Interviewer: The target is 6-O-methylguanine DNA methyltransferase from Thermosinus carboxydivorans, or possibly one domain of it.

Target sequence: MLSDEVRRVLRPGGINLYTVRNTADVHFGQGIHHGENMYEIDGFIVHFFDEAKIKHLAQGFEIKEVTTFEEGDLPRTLFLVYLKKQ

Starting antibody Fv: VH: QVHLVQSGAEVKEPGSSVTVSCKASGGTSSNYAVSWVRQAPGQGLEWMGGILTFVNVTTSAQRFQGRVTFTADESTTTVYMDLSSLRSDDTAVYYCARLDLRGLGEESVFSVSGDISWGQGTLVTVSS VL: EIVMTQSPATLSLSSGERATLSCRASRSITSVLAWYQQKPGQAPRLLIYDGSPSETGFSARFAGSGSGTEFTLTISSLQSEDSAIYYCQQIRLLGPSTFGQGTKVEIK

Predicted complex (target, then binder):
């Protein structure tokens, strides 16, 4: 899972960020449901995250910033997550 | 190490606009955050806003909303600040400041360098 | 909006003394807190990024600490080259980032 990969590459005291689509995205819930918040849309698996999932994946990290932003004309809705390894 | 070179000093009339450029040189990533910060004569540092390039999202301080625009041109490694409707209290040195991101082998996952590079500053004088 | 308030406005000390500079946030923050040094006619220089020394500008005499609303920059043995204005900044990547108004450090 994404958080496990971030933990693997981080140095102690390192600061990292990632972006993920969130459950406010207009495509959330569309297409074929694969369990959890995963949906198959036009042949692609898309993972949608809510705040609870972000908080869970941040265990062992200090959250510096979690911000929602929009991308593109549709738009896609994402979290930016900025973490510091404890 | 990234070096930032800003465009030269400008003298502007009230009501006009100015564009300040900030060009990076050295082995730079296409993924970074740039902030724009100004400093009026004898005053402190004032954050104006910035751009996060890998998502192409900008932010601006409330007092500049509607007057300031930030853009990036990746082909020339240059970022721009456009400030419109200039008035005498916009006279200041304008700085760009850049935080580089390093990819961690996953799409949309980065580490930050823990360092911020500053341009040399651009004096913009708005005549009274 | 988060307001960063620095104190004192001016800190006048003798060489070798310990300087303590304060930066207070108007409400509790978790975002990055950075410290800068600025000498006349120069761009600011990053000293501390979220409690850790900057890779290229660090002097062992500078340390940052604090969390929540209260943050401190300590200069352990003040030297003449430390005469400058020091700024704190709370940094957000996708939101407002704000500077304190600065603390001027003078060597008697």
């Amino acid at each position: 899972m994404l958080s496990d990969e971030v933990r693997r590459v981080l140095r102690p005291g390192g600061i990292n960020l990632y972006t993920v689509r969130n459950t406010a995205d207009v495509h959330f819930g569309q297409g074929i449901h694969h369990g959890e918040n995963m949906y198959e849309i036009d042949g692609f698996i898309v993972h949608f995250f809510d705040e609870a999932k972000i908080k869970h994946l941040a265990q062992g990290f200090e959250i510096k910033e979690v911000t929602t932003f929009e991308e593109g004309d549709l738009p896609r809705t994402l979290f930016l997550v900025y973490l510091k390894k404890q | 190490q990234v070096h930032l070179v800003q465009s030269g000093a400008e003298v502007k009339e009230p009501g006009s606009s100015v564009t300040v450029s900030c060009k990076a040189s050295g082995g730079t990533s296409s993924n970074y955050a740039v902030s724009w910060v100004r400093q009026a004569p004898g005053q402190g540092l004032e954050w104006m806003g910035g751009i996060l390039t890998f998502v192409n999202v900008t932010t601006s301080a409330q007092r500049f909303q509607g007057r300031v625009t930030f853009t990036a041109d990746e082909s020339t490694t240059t970022v721009y600040m456009d400030l419109s409707s200039l008035r005498s209290d916009d006279t200041a040195v304008y700085y760009c400041a850049r935080l580089d991101l390093r990819g961690l082998g996953e799409e949309s996952v980065f580490s930050v360098s823990g360092d911020i590079s500053w341009g040399q500053g651009t004096l913009v004088t708005v005549s009274s | 909006e988060i307001v960063m308030t620095q104190s004192p406005a001016t800190l006048s000390l003798s060489s070798g003394e310990r300087a303590t500079l304060s930066c207070r946030a108007s409400r509790s923050i978790t975002s990055v807190l950075a410290w800068y040094q600025q000498k006349p006619g120069q761009a600011p220089r990053l000293l501390i990024y979220d409690g850790s020394p900057s890779e290229t500008g660090f002097s062992a005499r500078f340390a940052g600490s604090g969390s929540g609303t209260e943050f401190t920059l300590t200069i352990s043995s003040l030297q003449s080259e430390d005469s400058a204005i020091y700024y704190c900044q709370q940094i957000r990547l996708l939101g407002p980032s704000t500077f304190g108004q600065g603390t001027k450090v003078e060597i008697k």

Where is the site?

Designer: Mostly on the target's strands, from Gly13 to Thr19, Glu62 to Phe69 and Leu80 to Lys84, with a nearby helix and loops. HC and LC mark the antibody's heavy and light chains, each numbered sequentially. All structures and binding outcomes here are computational estimates, and none has been measured.

Interviewer: Each mutant builds on the best design so far, the baseline. What about HC Phe54 to Tyr with HC Ser111 to Arg?

Designer: Phe54, in CDR-H2, rests on target Leu17 and Thr19, while Ser111, in CDR-H3, grazes Ile15 and Asn16. The mutant ranks about level, so the baseline stays. Tyrosine adds target Leu80 and arginine remains peripheral, but HC Ser108 loses its backbone hydrogen bond to Thr19, perhaps cancelling any gain.

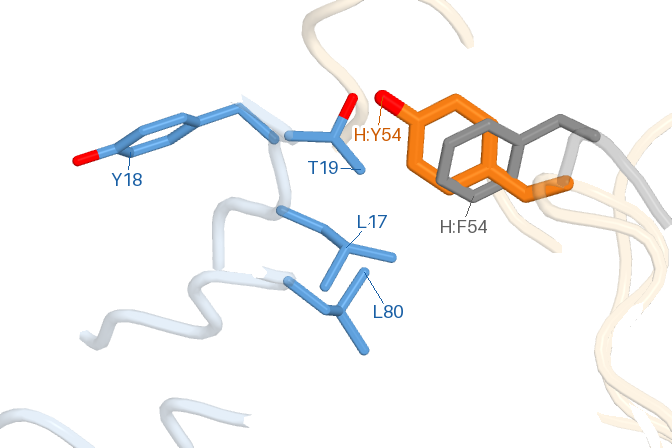
HC Phe54 to Tyr near target Leu17, Tyr18, Thr19 and Leu80, with the old side chain gray, the new one orange and target residues blue. In every panel, a dashed line is a polar contact in that particular model; the text goes by what most predictions agree on, which may be fewer bonds.

Interviewer: And HC Val112 to Leu with LC Leu93 to Met?

Designer: Val112 pairs backbones with target Ile15 and touches Tyr82. Leu93, in CDR-L3, contacts target Leu17 and Tyr82, and its backbone bonds to Glu65. The pair is expected to enhance affinity and becomes the baseline. Leu112 trades the backbone bond for packing against Ile15, and flexible Met93 additionally reaches Leu80. Fuller hydrophobic contact may explain it, though neither mutation can take sole credit.

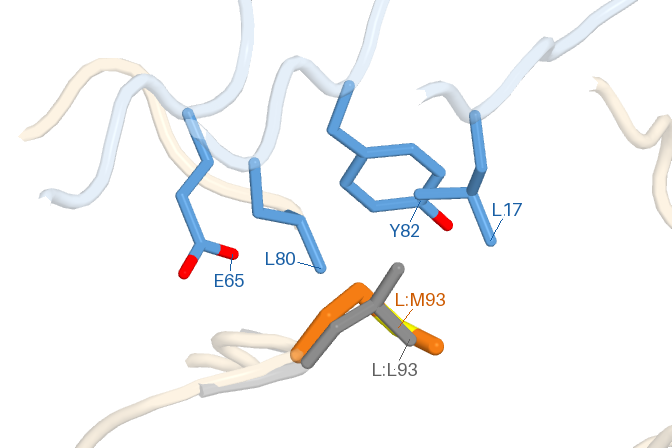
LC Leu93 to Met among target Leu17, Glu65, Leu80 and Tyr82.

Interviewer: What happens with LC Asp50 to Gly and LC Arg92 to Ser?

Designer: Asp50, in CDR-L2, forms salt bridges with target Lys64 and Lys84, despite the like charge of nearby Glu62. Arg92 bridges to target Glu65 and hydrogen-bonds to Thr67. This mutant ranks lower. Glycine keeps only a backbone bond to Lys84, and serine a hydrogen bond to Glu65, so lost charge pairing is a plausible cause.

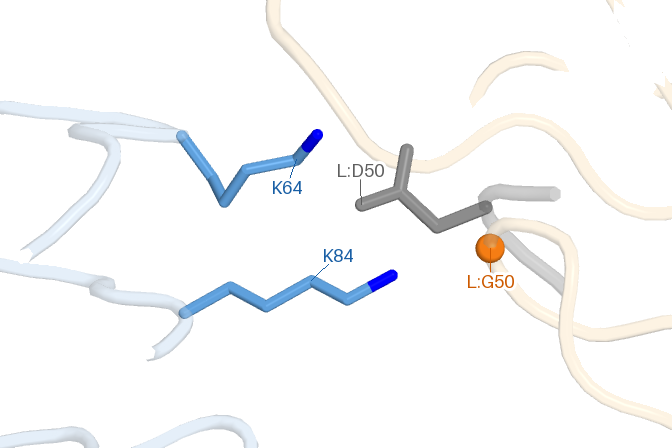
LC Asp50 to Gly beside target Lys64 and Lys84.

Interviewer: How about LC Ser31 to Arg with LC Tyr49 to Leu?

Designer: Ser31 skims target Lys64, and Tyr49, a framework residue, hydrogen-bonds to target Tyr82. The result is a much poorer predicted binder. Leucine has no hydroxyl and finds no lasting contact. Arginine brings positive charge near Lys64, and LC Thr30 loses its bonds to that lysine. Either mutation could be responsible.

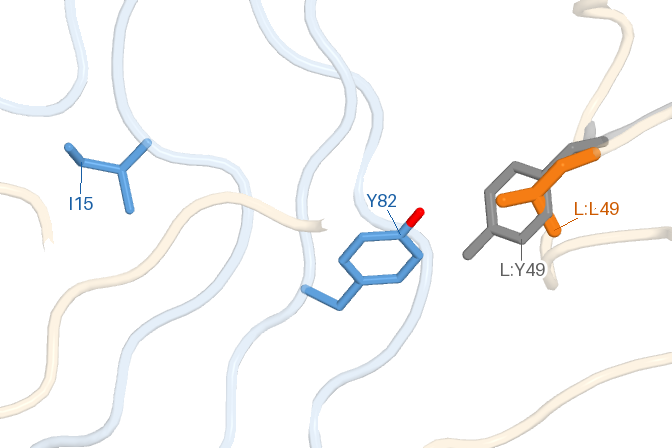
LC Tyr49 to Leu near target Ile15 and Tyr82.

Interviewer: Suppose HC Ser108 to Gly accompanies HC Ser111 to Arg?

Designer: Ser108 pairs backbones with target Thr19, and Ser111 lightly touches Ile15 and Asn16. Together the mutations are expected to reduce affinity. Glycine retains the pairing and arginine settles against target Arg11 and Gly14. A floppier loop or neighboring positive charges might cost something, but the contacts give no clear answer.

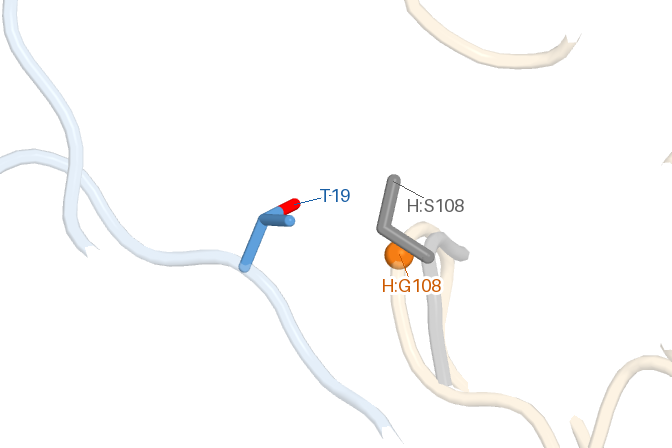
HC Ser108 to Gly beside target Thr19.

Interviewer: What of HC Glu106 to Arg with LC Leu94 to Phe?

Designer: Glu106 touches target Val9, near the like-charged Glu5. Leu94 lies against target Thr67, Phe69 and Leu80, its backbone bonded to Glu65. The mutant ranks below the baseline. Arginine removes the repulsion but gains no salt bridge. Phenylalanine loses Leu80, and LC Arg92 loses its bond to Thr67, suggesting the ring fits less well.

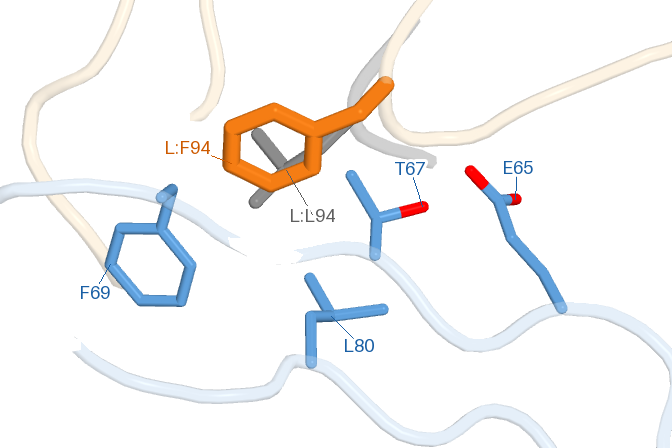
LC Leu94 to Phe with target Glu65, Thr67, Phe69 and Leu80.

Interviewer: And LC Arg92 to Leu with LC Leu94 to Pro?

Designer: Arg92 engages target Glu65 and Thr67, while Leu94 supplies that packing and the backbone bond to Glu65. This ranks far lower. Leu92 merely leans on Glu65, and Pro94 only brushes Tyr82. Proline lacks a backbone NH to donate, which may help unsettle the pose; LC Tyr49 and Asp50 also lose hydrogen bonds.

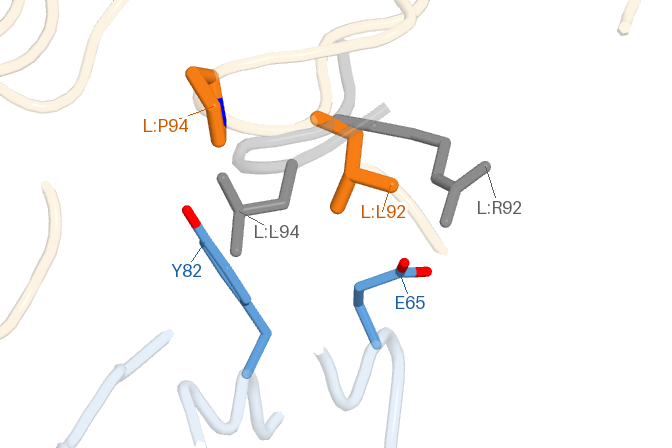
LC Leu94 to Pro and LC Arg92 to Leu near target Glu65 and Tyr82, with the old binder overlaid on the new pose.

Interviewer: How does HC Phe110 to Trp fare with LC Thr30 to Asp?

Designer: Phe110 pairs backbones with target Leu17, and Thr30, in CDR-L1, hydrogen-bonds with Lys64. Predicted affinity is essentially unchanged, so neither is kept. Tryptophan spreads over Leu17, Tyr18 and Thr19, while aspartate loses the bond to Lys64's backbone and forms no salt bridge. The effects may offset each other.

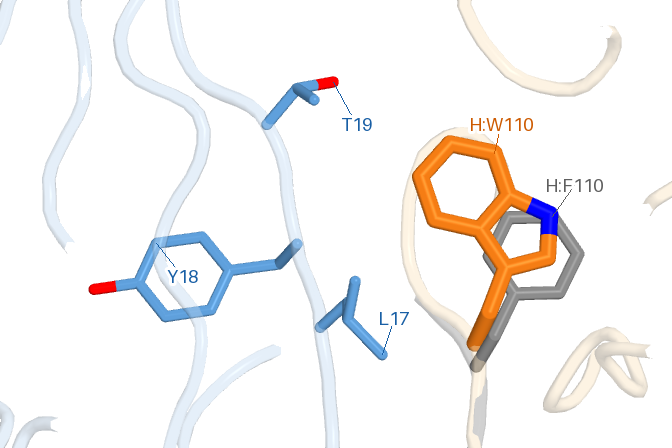
HC Phe110 to Trp along target Leu17, Tyr18 and Thr19.

Interviewer: What about LC Asp50 to Trp with LC Gly95 to Lys?

Designer: Asp50 pairs with target Lys64 and Lys84, and Gly95 just reaches Glu65. These are expected to reduce affinity sharply. Tryptophan contacts Ile15 instead, lysine meets Thr67, and LC Arg92 loses its salt bridge. As with glycine at 50, the target's lysines lose their acidic partner, which probably contributes.

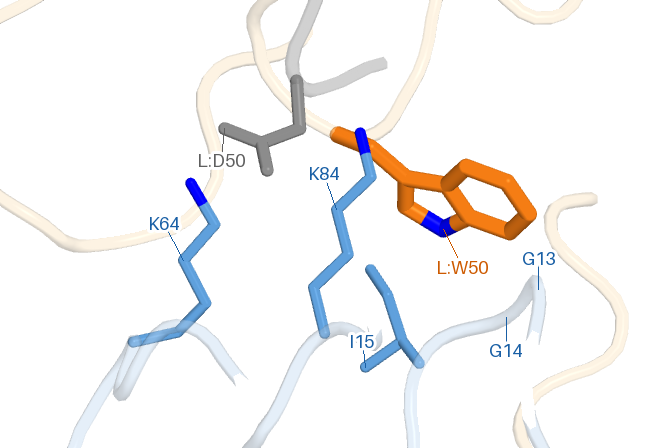
LC Asp50 to Trp with target Gly13, Gly14, Ile15, Lys64 and Lys84.

Interviewer: Take HC Val55 to Met with HC Ser108 to Leu.

Designer: Val55 sits against target Phe69, and Ser108 pairs with Thr19's backbone. The mutant is a far poorer predicted binder. Methionine adds Thr19 and Leu80, but Leu108 loses the pairing and HC Leu101 leaves Leu17. Extra bulk may displace CDR-H3 from the strand.

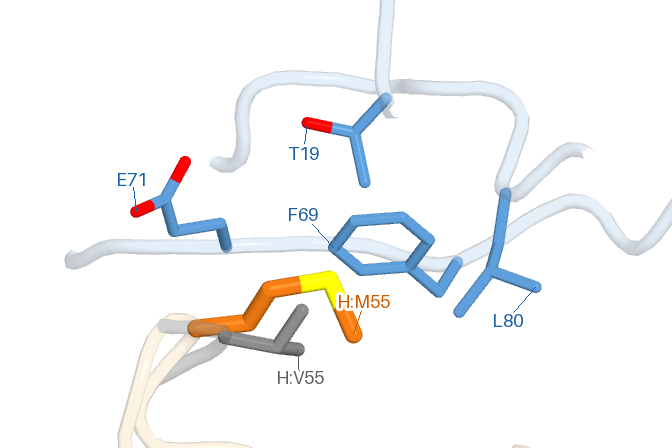
HC Val55 to Met near target Thr19, Phe69, Glu71 and Leu80.

Interviewer: And HC Leu112 to Ile with LC Leu94 to Arg?

Designer: Leu112 contacts target Ile15 and Tyr82, and Leu94 covers Thr67, Phe69 and Leu80. The ranking falls a long way. Isoleucine restores backbone pairing with Ile15, but arginine loses Leu80 and LC Arg92's salt bridge disappears. A charge probably suits this largely hydrophobic patch badly, though its effect isn't isolated.

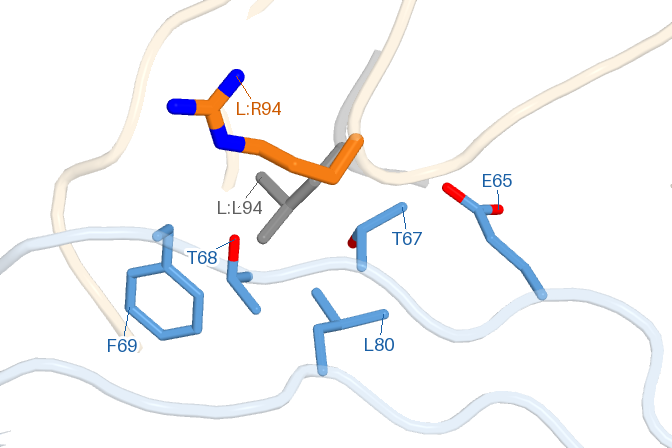
LC Leu94 to Arg beside target Glu65, Thr67, Phe69 and Leu80.

Interviewer: What comes of HC Phe110 to Leu with LC Met93 to His?

Designer: Phe110 bonds to target Leu17's backbone, and Met93 nestles among Leu17, Leu80 and Tyr82. The mutant ranks much lower, and its placement is too uncertain to read contacts from. Polar histidine may be ill suited to that greasy surface, but the smaller residue at 110 could also matter.

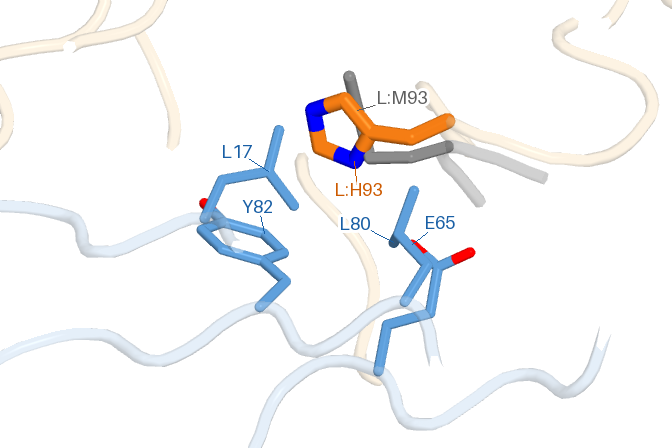
LC Met93 to His with target Leu17, Glu65, Leu80 and Tyr82.

Interviewer: How about HC Phe110 to Ser with HC Ser111 to Gly?

Designer: Phe110 pairs with target Leu17, while Ser111 skirts Ile15 and Asn16. This is a poorer predicted binder. Ser110 drifts toward Leu10 and Arg11, Gly111 makes only faint contact, and backbone pairing with Leu17 and Thr19 disappears. Such small residues may leave the loop too loose.

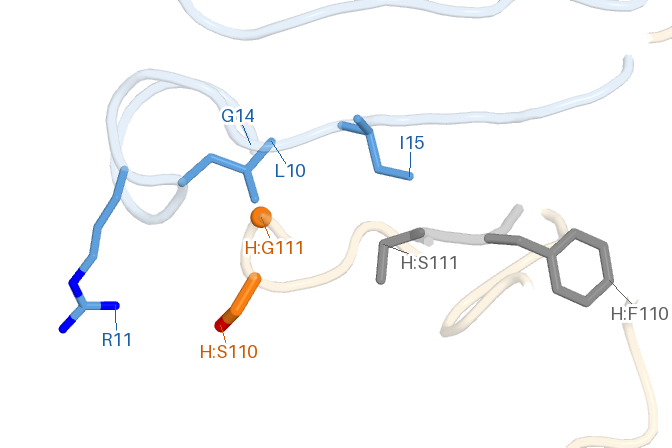
HC Phe110 to Ser and HC Ser111 to Gly near target Leu10, Arg11, Gly14 and Ile15, with the old binder overlaid on the new pose.

Interviewer: And HC Val55 to Phe with HC Ser111 to Ile?

Designer: Val55 touches target Phe69, and Ser111 grazes Ile15 and Asn16. The combination is expected to reduce affinity. Phe55 leaves Phe69 for Leu17 and Thr19, and Ile111 meets Leu10. HC Leu101 loses Leu17, as it does with methionine at 55, so larger residues there may crowd their neighbors.

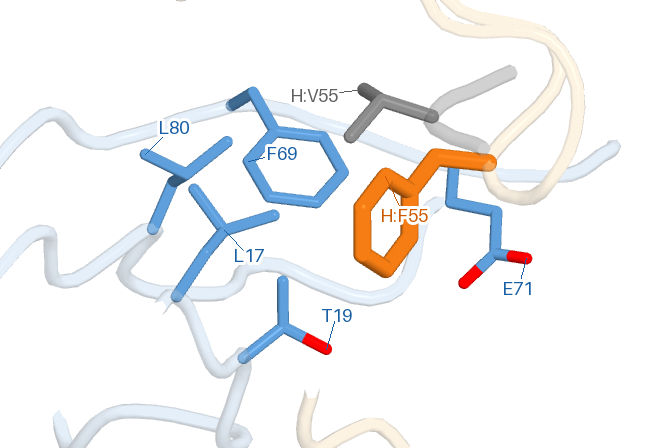
HC Val55 to Phe near target Leu17, Thr19, Phe69, Glu71 and Leu80.

Interviewer: What about HC Asn56 to Lys with HC Val57 to Leu?

Designer: Asn56 rests against target Glu71, and Val57 skims Phe69 through Glu71. The mutant roughly ties with the baseline, which stays. Leucine sits more firmly on Phe69, but lysine finds no stable partner despite the nearby acids, perhaps an even trade.

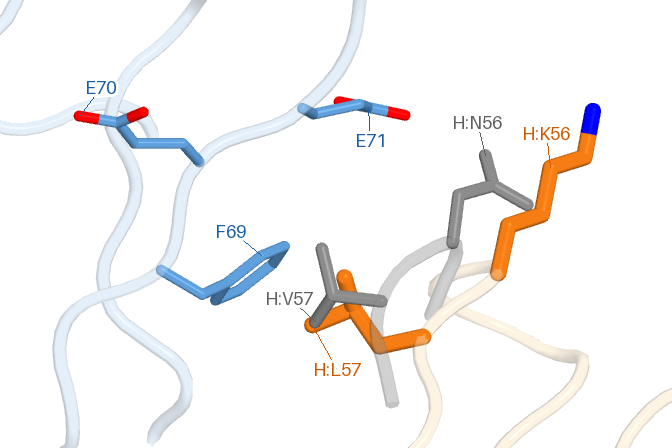
HC Val57 to Leu and HC Asn56 to Lys beside target Phe69, Glu70 and Glu71.

Interviewer: Now HC Phe110 to Trp with HC Leu112 to Lys?

Designer: Phe110 pairs with target Leu17, and Leu112 lies against Ile15 and Tyr82. This is a better predicted binder and becomes the baseline. Trp110 moves onto Leu10, and Lys112 only brushes Gly13 and Gly14. CDR-H3 slides by one residue, so HC Glu107, Val109 and Ser111 pair backbones with target Thr19, Leu17 and Ile15. HC Leu52 and Phe54 also gain Leu80. The rearrangement may explain the gain, since Trp110 alongside LC Asp30 brings none.

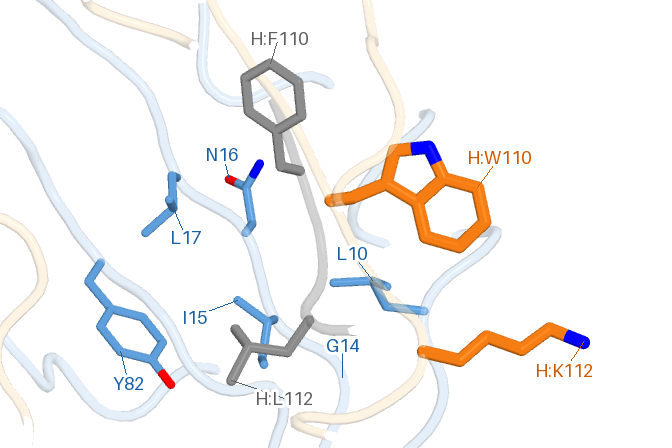
HC Phe110 to Trp and HC Leu112 to Lys with target Leu10, Gly14, Ile15, Asn16, Leu17 and Tyr82.

Interviewer: What of HC Val109 to Ala with LC Thr30 to Tyr?

Designer: Val109 now touches target Leu17 and bonds through its backbone to Asn16 and Leu17. Thr30's backbone bonds to Lys64. The mutant ranks lower. Both replacements lose those bonds and make only glancing contact. Branched valine favors strand geometry more than alanine does, which may contribute.

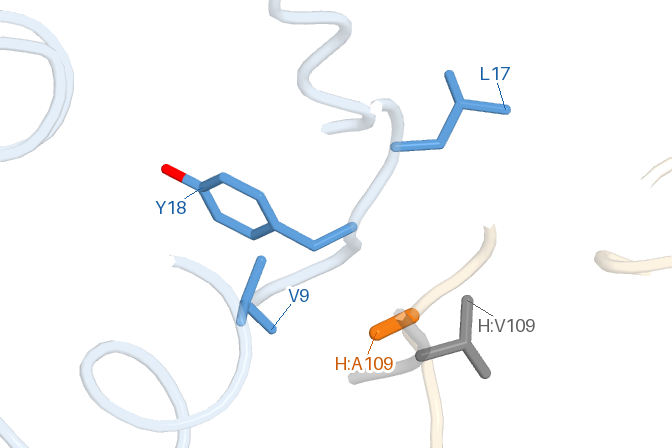
HC Val109 to Ala near target Val9, Leu17 and Tyr18.

Interviewer: And HC Glu107 to Thr with LC Arg92 to Lys?

Designer: Glu107 pairs backbones with target Thr19, and Arg92 bonds to Glu65 and Thr67. The ranking hardly moves, so neither is adopted. Threonine preserves the pairing, which needs no particular side chain. Lysine still touches Glu65 but loses the salt bridge and the Thr67 bond, suggesting these are not indispensable.

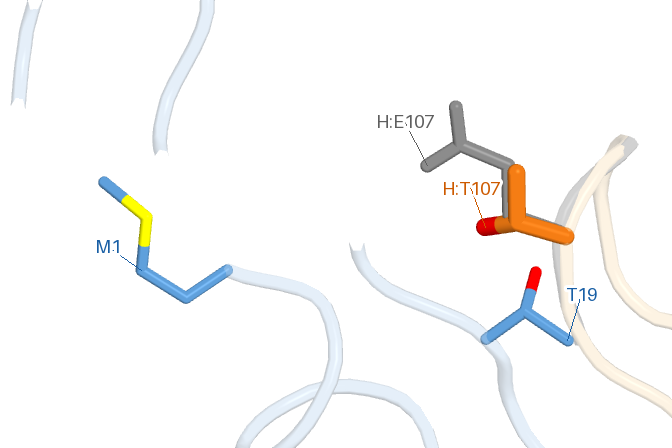
HC Glu107 to Thr near target Met1 and Thr19.

Interviewer: Which design is best overall?

Designer: The one carrying HC Phe110 to Trp, HC Val112 to Lys by way of Leu, and LC Leu93 to Met. It ranks far higher than the start, with a confidently predicted interface.

Final sequences: VH: QVHLVQSGAEVKEPGSSVTVSCKASGGTSSNYAVSWVRQAPGQGLEWMGGILTFVNVTTSAQRFQGRVTFTADESTTTVYMDLSSLRSDDTAVYYCARLDLRGLGEESVWSKSGDISWGQGTLVTVSS VL: EIVMTQSPATLSLSSGERATLSCRASRSITSVLAWYQQKPGQAPRLLIYDGSPSETGFSARFAGSGSGTEFTLTISSLQSEDSAIYYCQQIRMLGPSTFGQGTKVEIK

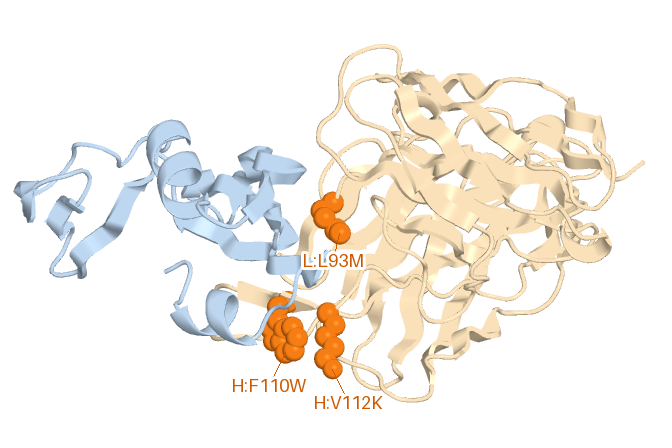
The whole final complex, with the target pale blue, the binder pale orange and side chains that differ from the start as orange spheres.

Interviewer: So what does this target want?

Designer: The predictions favor CDR-H3 running along the backbone of target Ile15 to Thr19, with branched HC Val109 against Leu17 and aromatic HC Trp110 on Leu10. They favor hydrophobic cover over target Leu17, Phe69, Leu80 and Tyr82, supplied by HC Leu52, Phe54 and compact Val55, and by LC Met93 and Leu94. On the polar side, they favor acidic LC Asp50 between the target's lysines, LC Tyr49's hydroxyl at Tyr82, and arginine or lysine at LC 92 beside Glu65.

Since the mutations come in pairs, individual blame is tentative. Still, the predictions argue against removing the acid at LC 50, putting histidine at LC 93 or proline, charge or a ring at LC 94, enlarging HC 55, and shrinking HC 109 or 110.